Minibinder variants against a nuclear transport factor 2 family protein

Target, a nuclear transport factor 2 family protein from Mycobacteriales: MTRSTADNQEVVRRFLASLERLDIPALRELITDDFSWTVPGGLSISGTYEGKSAFENQFLVGAAELFATGTLTFDIKHLFAEGEVVVAEYTGTGKSATTGKPYRNHYCVIFHVRNGKIELGREYMDTAHVAEALLADSPA

Starting binder, 92 residues: SLKSLAKANANSEDKDFRKLANDMLEHLEKVELAEKYKANGELEKYEKLKKKTKRAAGIFYILMEYMHEEKGLVSEEDLQDFYKLYDELQAQ

In silico complex, binder last:
């Protein structure tokens, strides 16, 4: 149903806006109890954060420590939806707290939305840039 | 008060609580400074600093709850004081 698809896109739009602002009560209203978040690749931060607690206490806290406070912003390019799946294409920009370098990455995130809440998000982005700019984690 | 809590724990033996306490002191100073900018009519400086303090408050929301619920290092009263500050910042 086209109305259900537009509702799912709006949930994802609100999620990204709330994530950008770190609006914790709003984020909690938008995700399921078994929500998971997946960071791709083989980075120290890569993997799946299972549940609200891991998402907040491991992923959000960890990510926030990587950016100079208040610098991370999102610019949504596209939202595509089919059934319960929404694909978001956006850029994220900020300043690294770790290296002082500018951070600019292109994200594709696959969301599953059910009954007005997000069940999961799976990120795809430039992991080499994450490692260099945010983690200061280069071989030797 | 939050300021008193943060000052009392700026040298806490718990590494994470010590960092939180010191970060909270800096945060509260910025909140106070933003109010001074507003009172002085320095509206551009106010808006820029307010934006930063509103965004920073989200991490304190998570960490204050963690320190209360998991470590017992933040009292219920201190947590409620933080929720009040958080709501005030978000309403701006």
């Amino acid at each position: 149903m086209t109305r259900s698809t537009a509702d799912n896109q709006e949930v994802v739009r609100r999620f990204l806006a709330s994530l950008e602002r770190l609006d914790i009560p709003a984020l909690r209203e938008l995700i399921t109890d078994d929500f998971s978040w997946t960071v791709p690749g083989g980075l120290s931060i890569s993997g799946t954060y299972e549940g609200k607690s891991a998402f907040e206490n491991q992923f959000l806290v960890g990510a926030a420590e990587l950016f100079a406070t208040g610098t991370l912003t999102f610019d949504i390019k596209h939202l595509f939806a089919e059934g319960e799946v929404v694909v978001a294409e956006y850029t994220g920009t900020g300043k690294s707290a770790t290296t002082g370098k500018p951070y600019r990455n292109h994200y594709c995130v696959i969301f599953h939305v059910r009954n007005g809440k997000i069940e999961l998000g799976r990120e795809y982005m430039d992991t080499a840039h994450v490692a260099e700019a945010l983690l200061a984690d280069s071989p030797a | 008060s939050l300021k008193s809590l943060a000052k009392a724990n700026a040298n806490s033996e718990d590494k994470d609580f010590r960092k939180l306490a010191n970060d909270m002191l800096e945060h509260l100073e910025k909140v106070e400074l933003a109010e001074k900018y507003k009172a002085n009519g320095e509206l551009e400086k106010y808006e820029k600093l307010k934006k930063k303090t509103k965004r920073a408050a989200g991490i304190f929301y998570i960490l204050m709850e963690y320190m209360h619920e998991e470590k017992g290092l933040v009292s219920e009263e201190d947590l409620q004081d933080f929720y009040k500050l958080y709501d005030e910042l978000q309403a701006q």

Every structure and every effect on binding here is computed, not measured.

The site on the target is mostly helical. L22, I24, P25, L60, V61 and A64 form a nonpolar patch, bordered by R21, R28, E56, N57 and a loop carrying T69 and G70. The starting binder meets it with R55, I59, Y61, I62, L63 and E65 from helix 3, and Y86 from helix 4. Each round makes one mutation in the current lead, meaning the best design so far.

Round 1. R55V replaces a helix 3 arginine that rests against target G70 and hydrogen-bonds to its backbone. The variant underperforms the starting design in silico by a wide margin and is dropped. It has no reliable placement on the target, so its contacts cannot be read. Valine may be too short to make up for the lost hydrogen bond through packing.

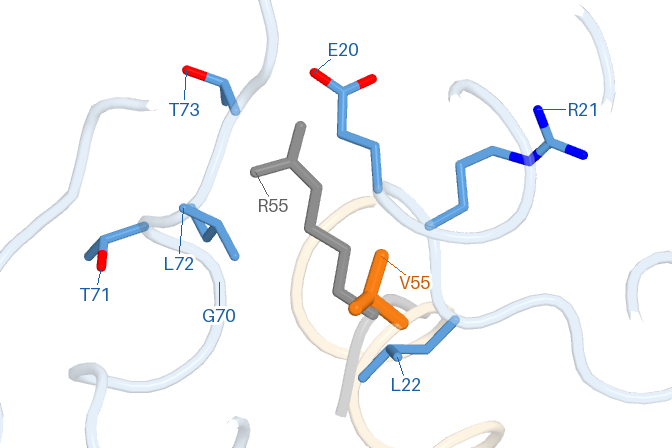
R55V laid onto the earlier pose, with the old side chain gray, the new one orange, and target residues including R21, L22 and G70 blue. Only one of the repeated predictions is pictured each time, with dashes for its possible hydrogen bonds; only those that persist from model to model count as bonds in the text.

Round 2. I62L alters the middle of helix 3, where isoleucine sits among target I24, E56, N57, L60 and V61. The modelled interaction gets much weaker, and I62 stays. The binder's position becomes uncertain. Since leucine has the same size and similar hydrophobicity, the likely issue is shape: its branch lies one carbon farther from the backbone.

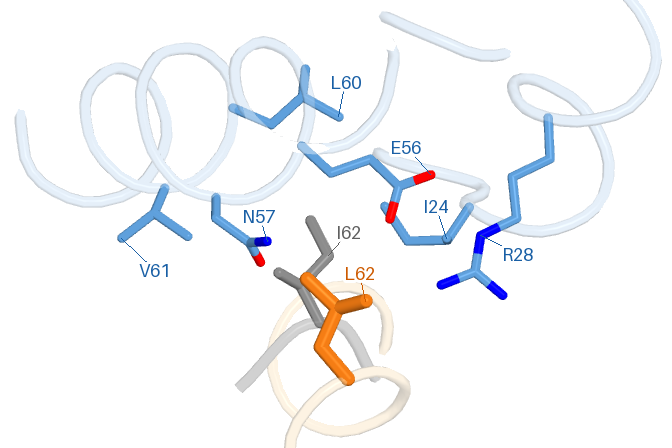
I62L among target I24, E56, N57, L60 and V61.

Round 3. Y86D puts an acid in place of the helix 4 tyrosine that lies against target P25. This is computed to be strongly unfavorable and is set aside. No dependable complex emerges. Aromatic rings pair well with proline, and a short, charged side chain probably cannot supply what the tyrosine offers.

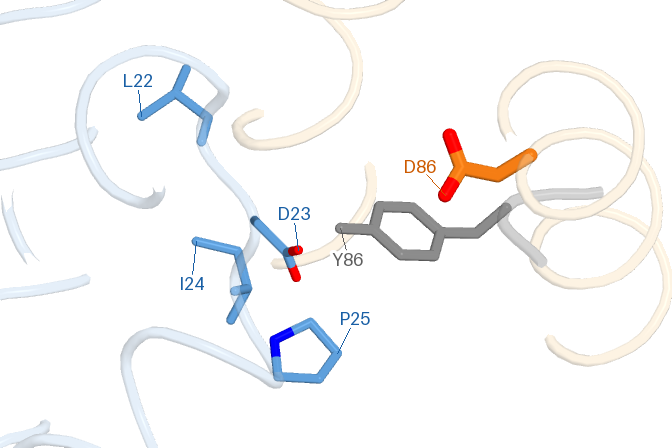
Y86D overlaid on the earlier pose, beside target L22, D23, I24 and P25.

Round 4. E65D shortens the binder's helix 3 glutamate, which forms a salt bridge with target R28 and lies near the like-charged target E56. The mutation is expected to hurt severely, so the glutamate remains. The docking is too uncertain to interpret. With the charge preserved, a reasonable inference is that the acid needs its full length to reach R28.

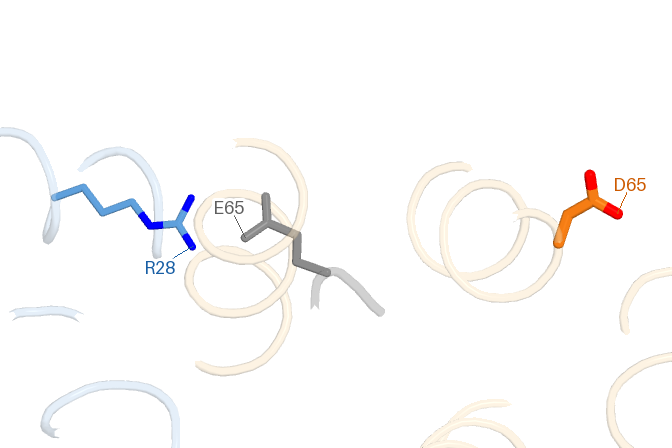
E65D superimposed on the earlier pose, with target R28.

Round 5. K52E reverses the charge of a helix 3 residue that only grazes target T69. The variant outperforms the starting design in silico and becomes the current lead. E52 now settles against T69. The closer contact may explain the gain, although an acid could also steady this lysine-rich stretch of the binder's helix.

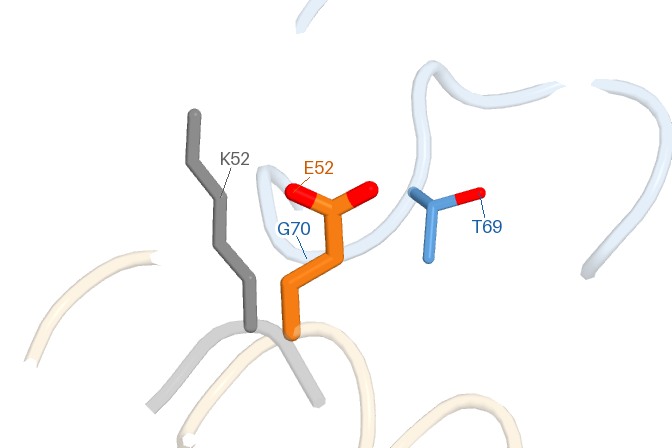
K52E next to target T69 and G70.

Round 6. E88K reverses a charge on helix 4, at a position with no lasting target contact. The modelled interaction gets weaker, and the current lead keeps E88. The lysine does not engage the target either, though binder Y86 gains a hydrogen bond to the backbone of target I24. These contacts do not explain the decline.

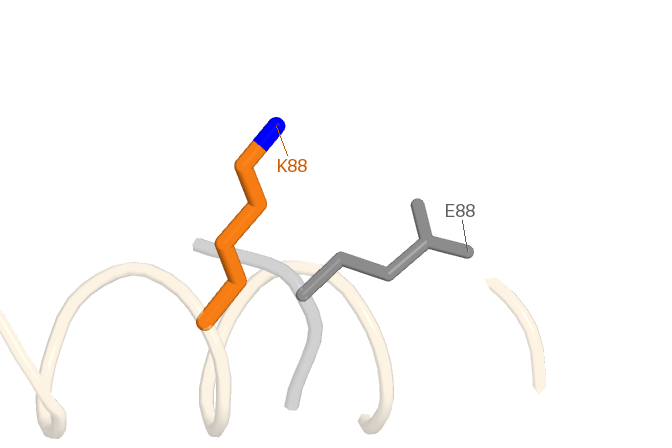
E88K, with no target residue near enough to be drawn.

Round 7. L63K exchanges a helix 3 leucine that contacts target V61 for lysine. The change is computed to be favorable, making K52E/L63K the current lead. K63 still lies against V61. Plausibly its hydrocarbon stem preserves the packing while its charged tip suits the surroundings, which include target E65, but no salt bridge is seen.

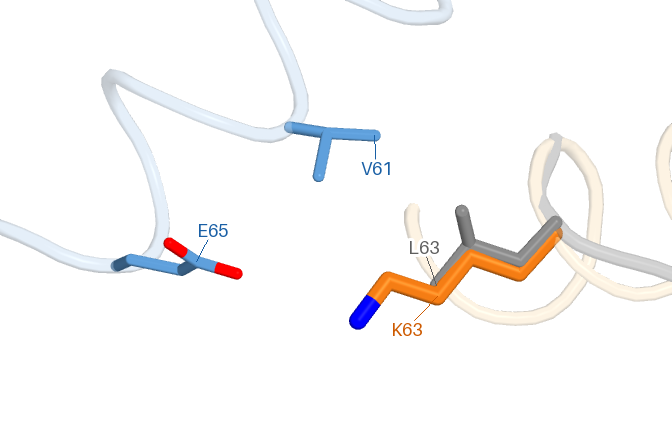
L63K alongside target V61 and E65.

Round 8. I62A trims the helix 3 side chain that spans target I24, E56, N57, L60 and V61 to a methyl group. In silico it greatly underperforms the current lead and is discarded. The binder no longer takes up a well-defined position, probably because alanine leaves a gap in the middle of the interface.

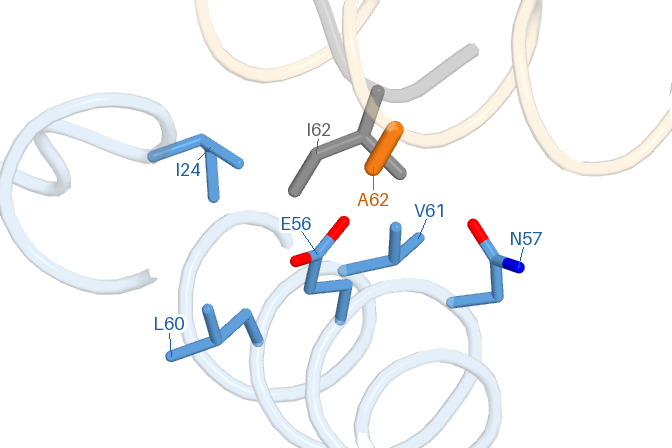
I62A facing target I24, E56, N57, L60 and V61.

Round 9. I62Y presents a large aromatic ring to the same cluster around target I24, L60 and V61. This is expected to hurt badly, and isoleucine is retained. There is no trustworthy arrangement to inspect, but the ring may be too bulky. Taken with leucine and alanine, the result suggests a pocket that selects for both volume and shape.

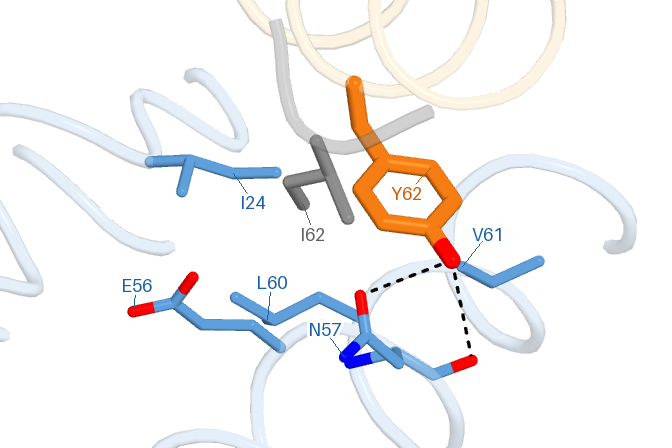
I62Y with target I24, E56, N57, L60 and V61.

Round 10. E65W swaps the binder's salt-bridge partner for target R28, on helix 3, for tryptophan. The modelled interaction becomes far weaker, leaving the current lead unchanged. How the variant would sit is unresolved. Tryptophan can stack against arginine, but here that apparently cannot replace a carboxylate held at the distance glutamate provides.

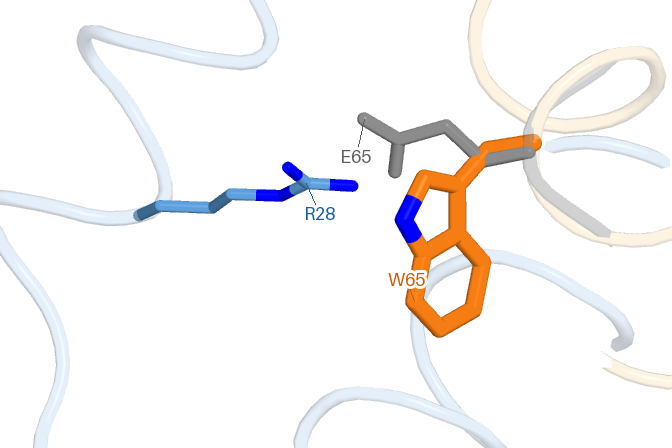
E65W laid onto the earlier pose, near target R28.

Round 11. R55Q removes a charge from helix 3. In the current lead, R55 has different partners than at the start: it hydrogen-bonds to the backbone of target E20 and leans on target R21 and L22. The mutation is computed to be roughly neutral and is not adopted. Q55 keeps the E20 bond and the L22 contact, loses R21, and adds a hydrogen bond to the backbone of target G70. The positive charge therefore seems dispensable.

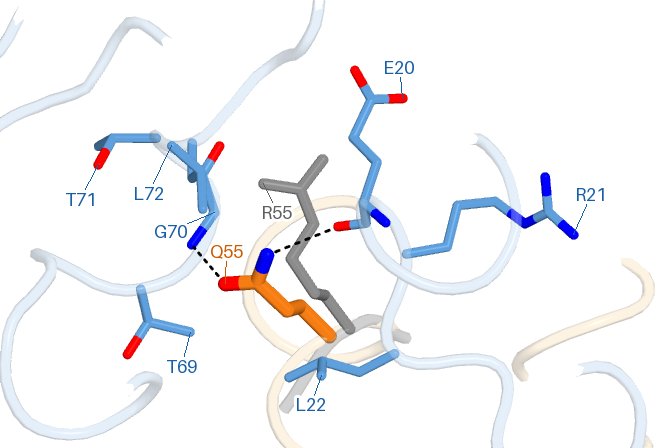
R55Q amid target E20, R21, L22, T69 and G70.

Round 12. Y66F takes the hydroxyl off a helix 3 tyrosine that just brushes target N57. The variant performs about level with the current lead in silico, so Y66 stays. F66 makes the same glancing contact, which suggests that the hydroxyl contributes little at this edge of the interface.

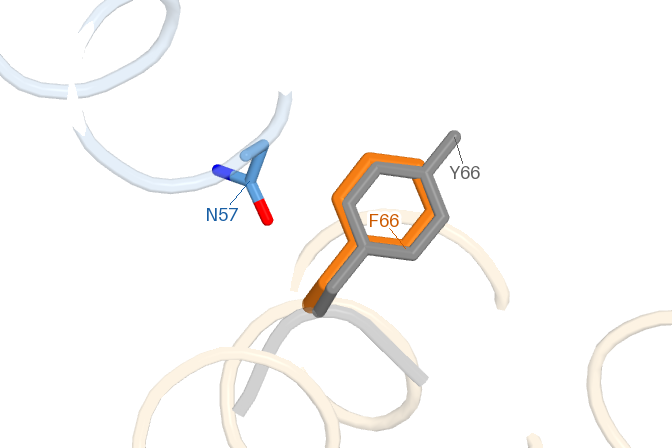
Y66F beside target N57.

Round 13. Y86F makes the same chemical change on helix 4, in the ring that meets target P25. It is computed to be highly unfavorable and is not carried forward. The complex is no longer predicted with confidence. Evidently a ring alone is insufficient, but the P25 contact does not explain why. The hydrogen bond to target I24 in round 6 hints at a polar role for the hydroxyl, though the current lead does not show that bond.

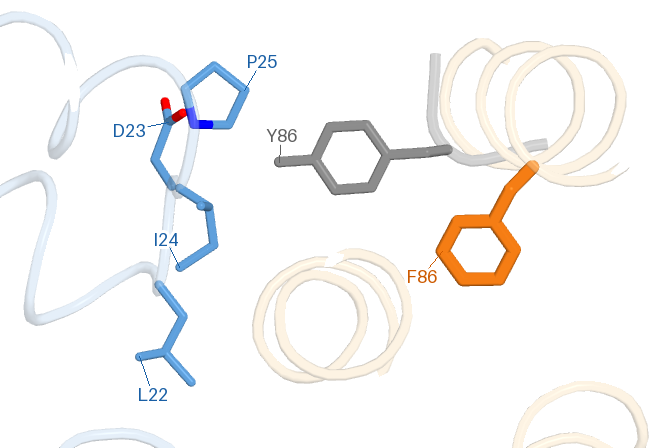
Y86F overlaid on the earlier pose, with target L22, D23, I24 and P25.

Round 14. G58W adds an indole ring at a helix 3 glycine in faint contact with target L22 and I24. The variant underperforms heavily in silico, and glycine is kept. No convincing binding geometry remains. The helix probably passes too close to the target here to admit tryptophan, though smaller side chains might behave differently.

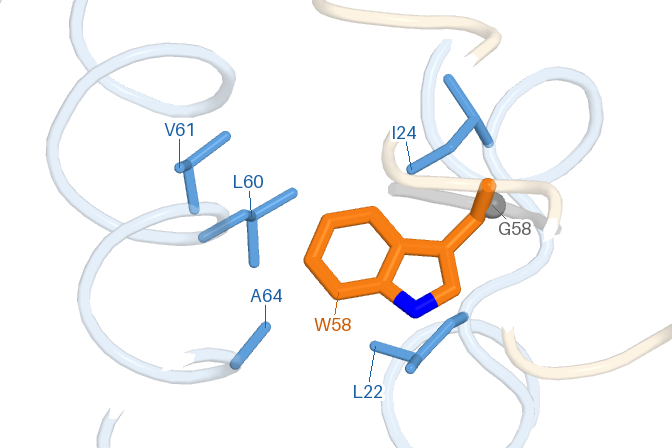
G58W opposite target L22, I24, L60, V61 and A64.

Round 15. K63I places a branched, nonpolar residue on helix 3 where lysine lies against target V61. The mutation is expected to hurt, so K63 remains. I63 also contacts V61, and that contact alone cannot account for the difference. Both leucine and isoleucine trail lysine, consistent with a position that prefers a flexible side chain with a charged end.

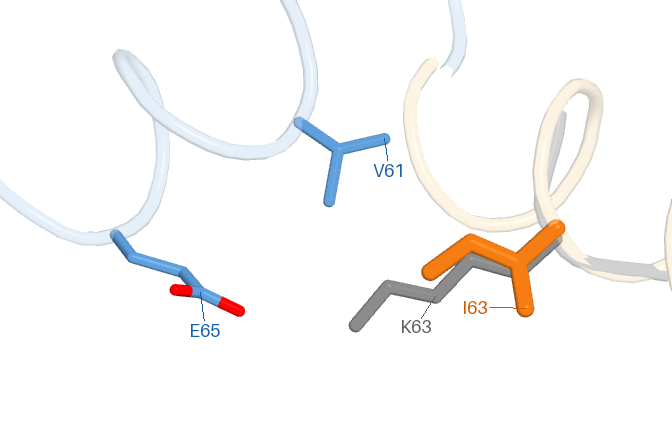
K63I near target V61 and E65.

Round 16. R55I substitutes isoleucine for the helix 3 arginine that touches target R21 and L22 and hydrogen-bonds to the backbone of target E20. The modelled interaction gets stronger, and the variant becomes the current lead. I55 gives up the hydrogen bond but keeps R21 and L22 and adds target T69, while binder K51 gains a hydrogen bond to the backbone of target G70. Better nonpolar packing and this new bond probably outweigh the loss. Isoleucine's extra carbon may explain the contrast with valine, but valine was tried without K52E/L63K, so the background could also matter.

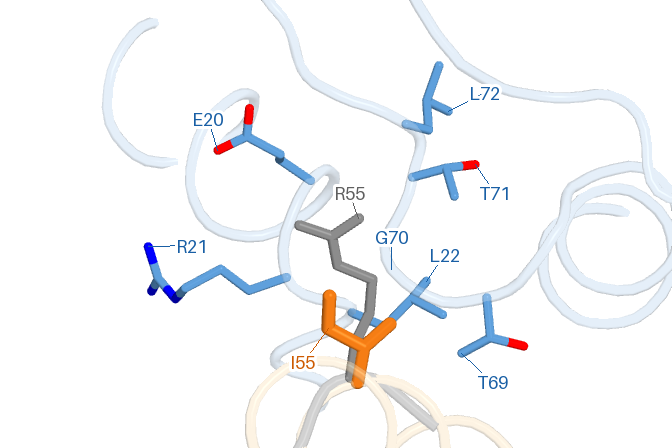
R55I among target E20, R21, L22, T69 and G70.

The best design overall is K52E/R55I/L63K, which far outperforms the starting binder in silico and has a confidently predicted interface.

Final sequence: SLKSLAKANANSEDKDFRKLANDMLEHLEKVELAEKYKANGELEKYEKLKKETKIAAGIFYIKMEYMHEEKGLVSEEDLQDFYKLYDELQAQ

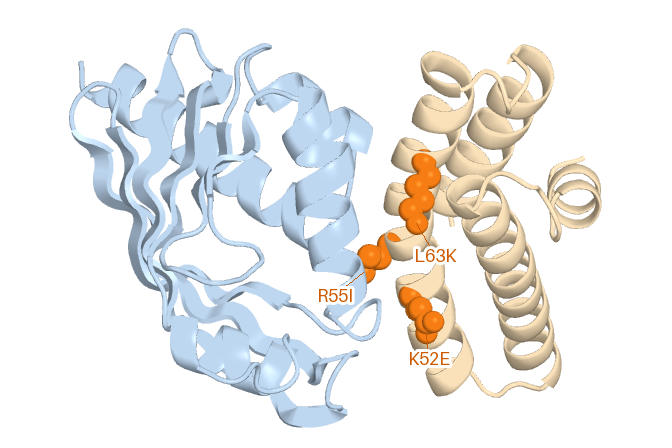
The whole final complex, with the target pale blue, the binder pale orange and the K52E/R55I/L63K side chains as orange spheres.

The predictions favor a binder that lays one helix closely across the target's nonpolar patch. At its center, binder position 62 calls for isoleucine to fit among target I24, E56, N57, L60 and V61. Glutamate at binder 65 reaches target R28, tyrosine at binder 86 covers target P25, and glycine at binder 58 appears to leave room for a close approach. Binder I59 contacts target L22, V61 and A64, and binder Y61 contacts target I24, P25 and R28, although no mutation tests either.

Around that core, the predictions favor isoleucine at binder 55 against target R21, L22 and T69, glutamate at binder 52 beside target T69, and lysine at binder 63 over target V61. On the binder, they argue against a bulky residue at 58, leucine or isoleucine at 63, lysine at 88 and, at least in the starting background, valine at 55. Conservative swaps in the core also deserve caution, since I62L, E65D and Y86F each carry a large computed penalty.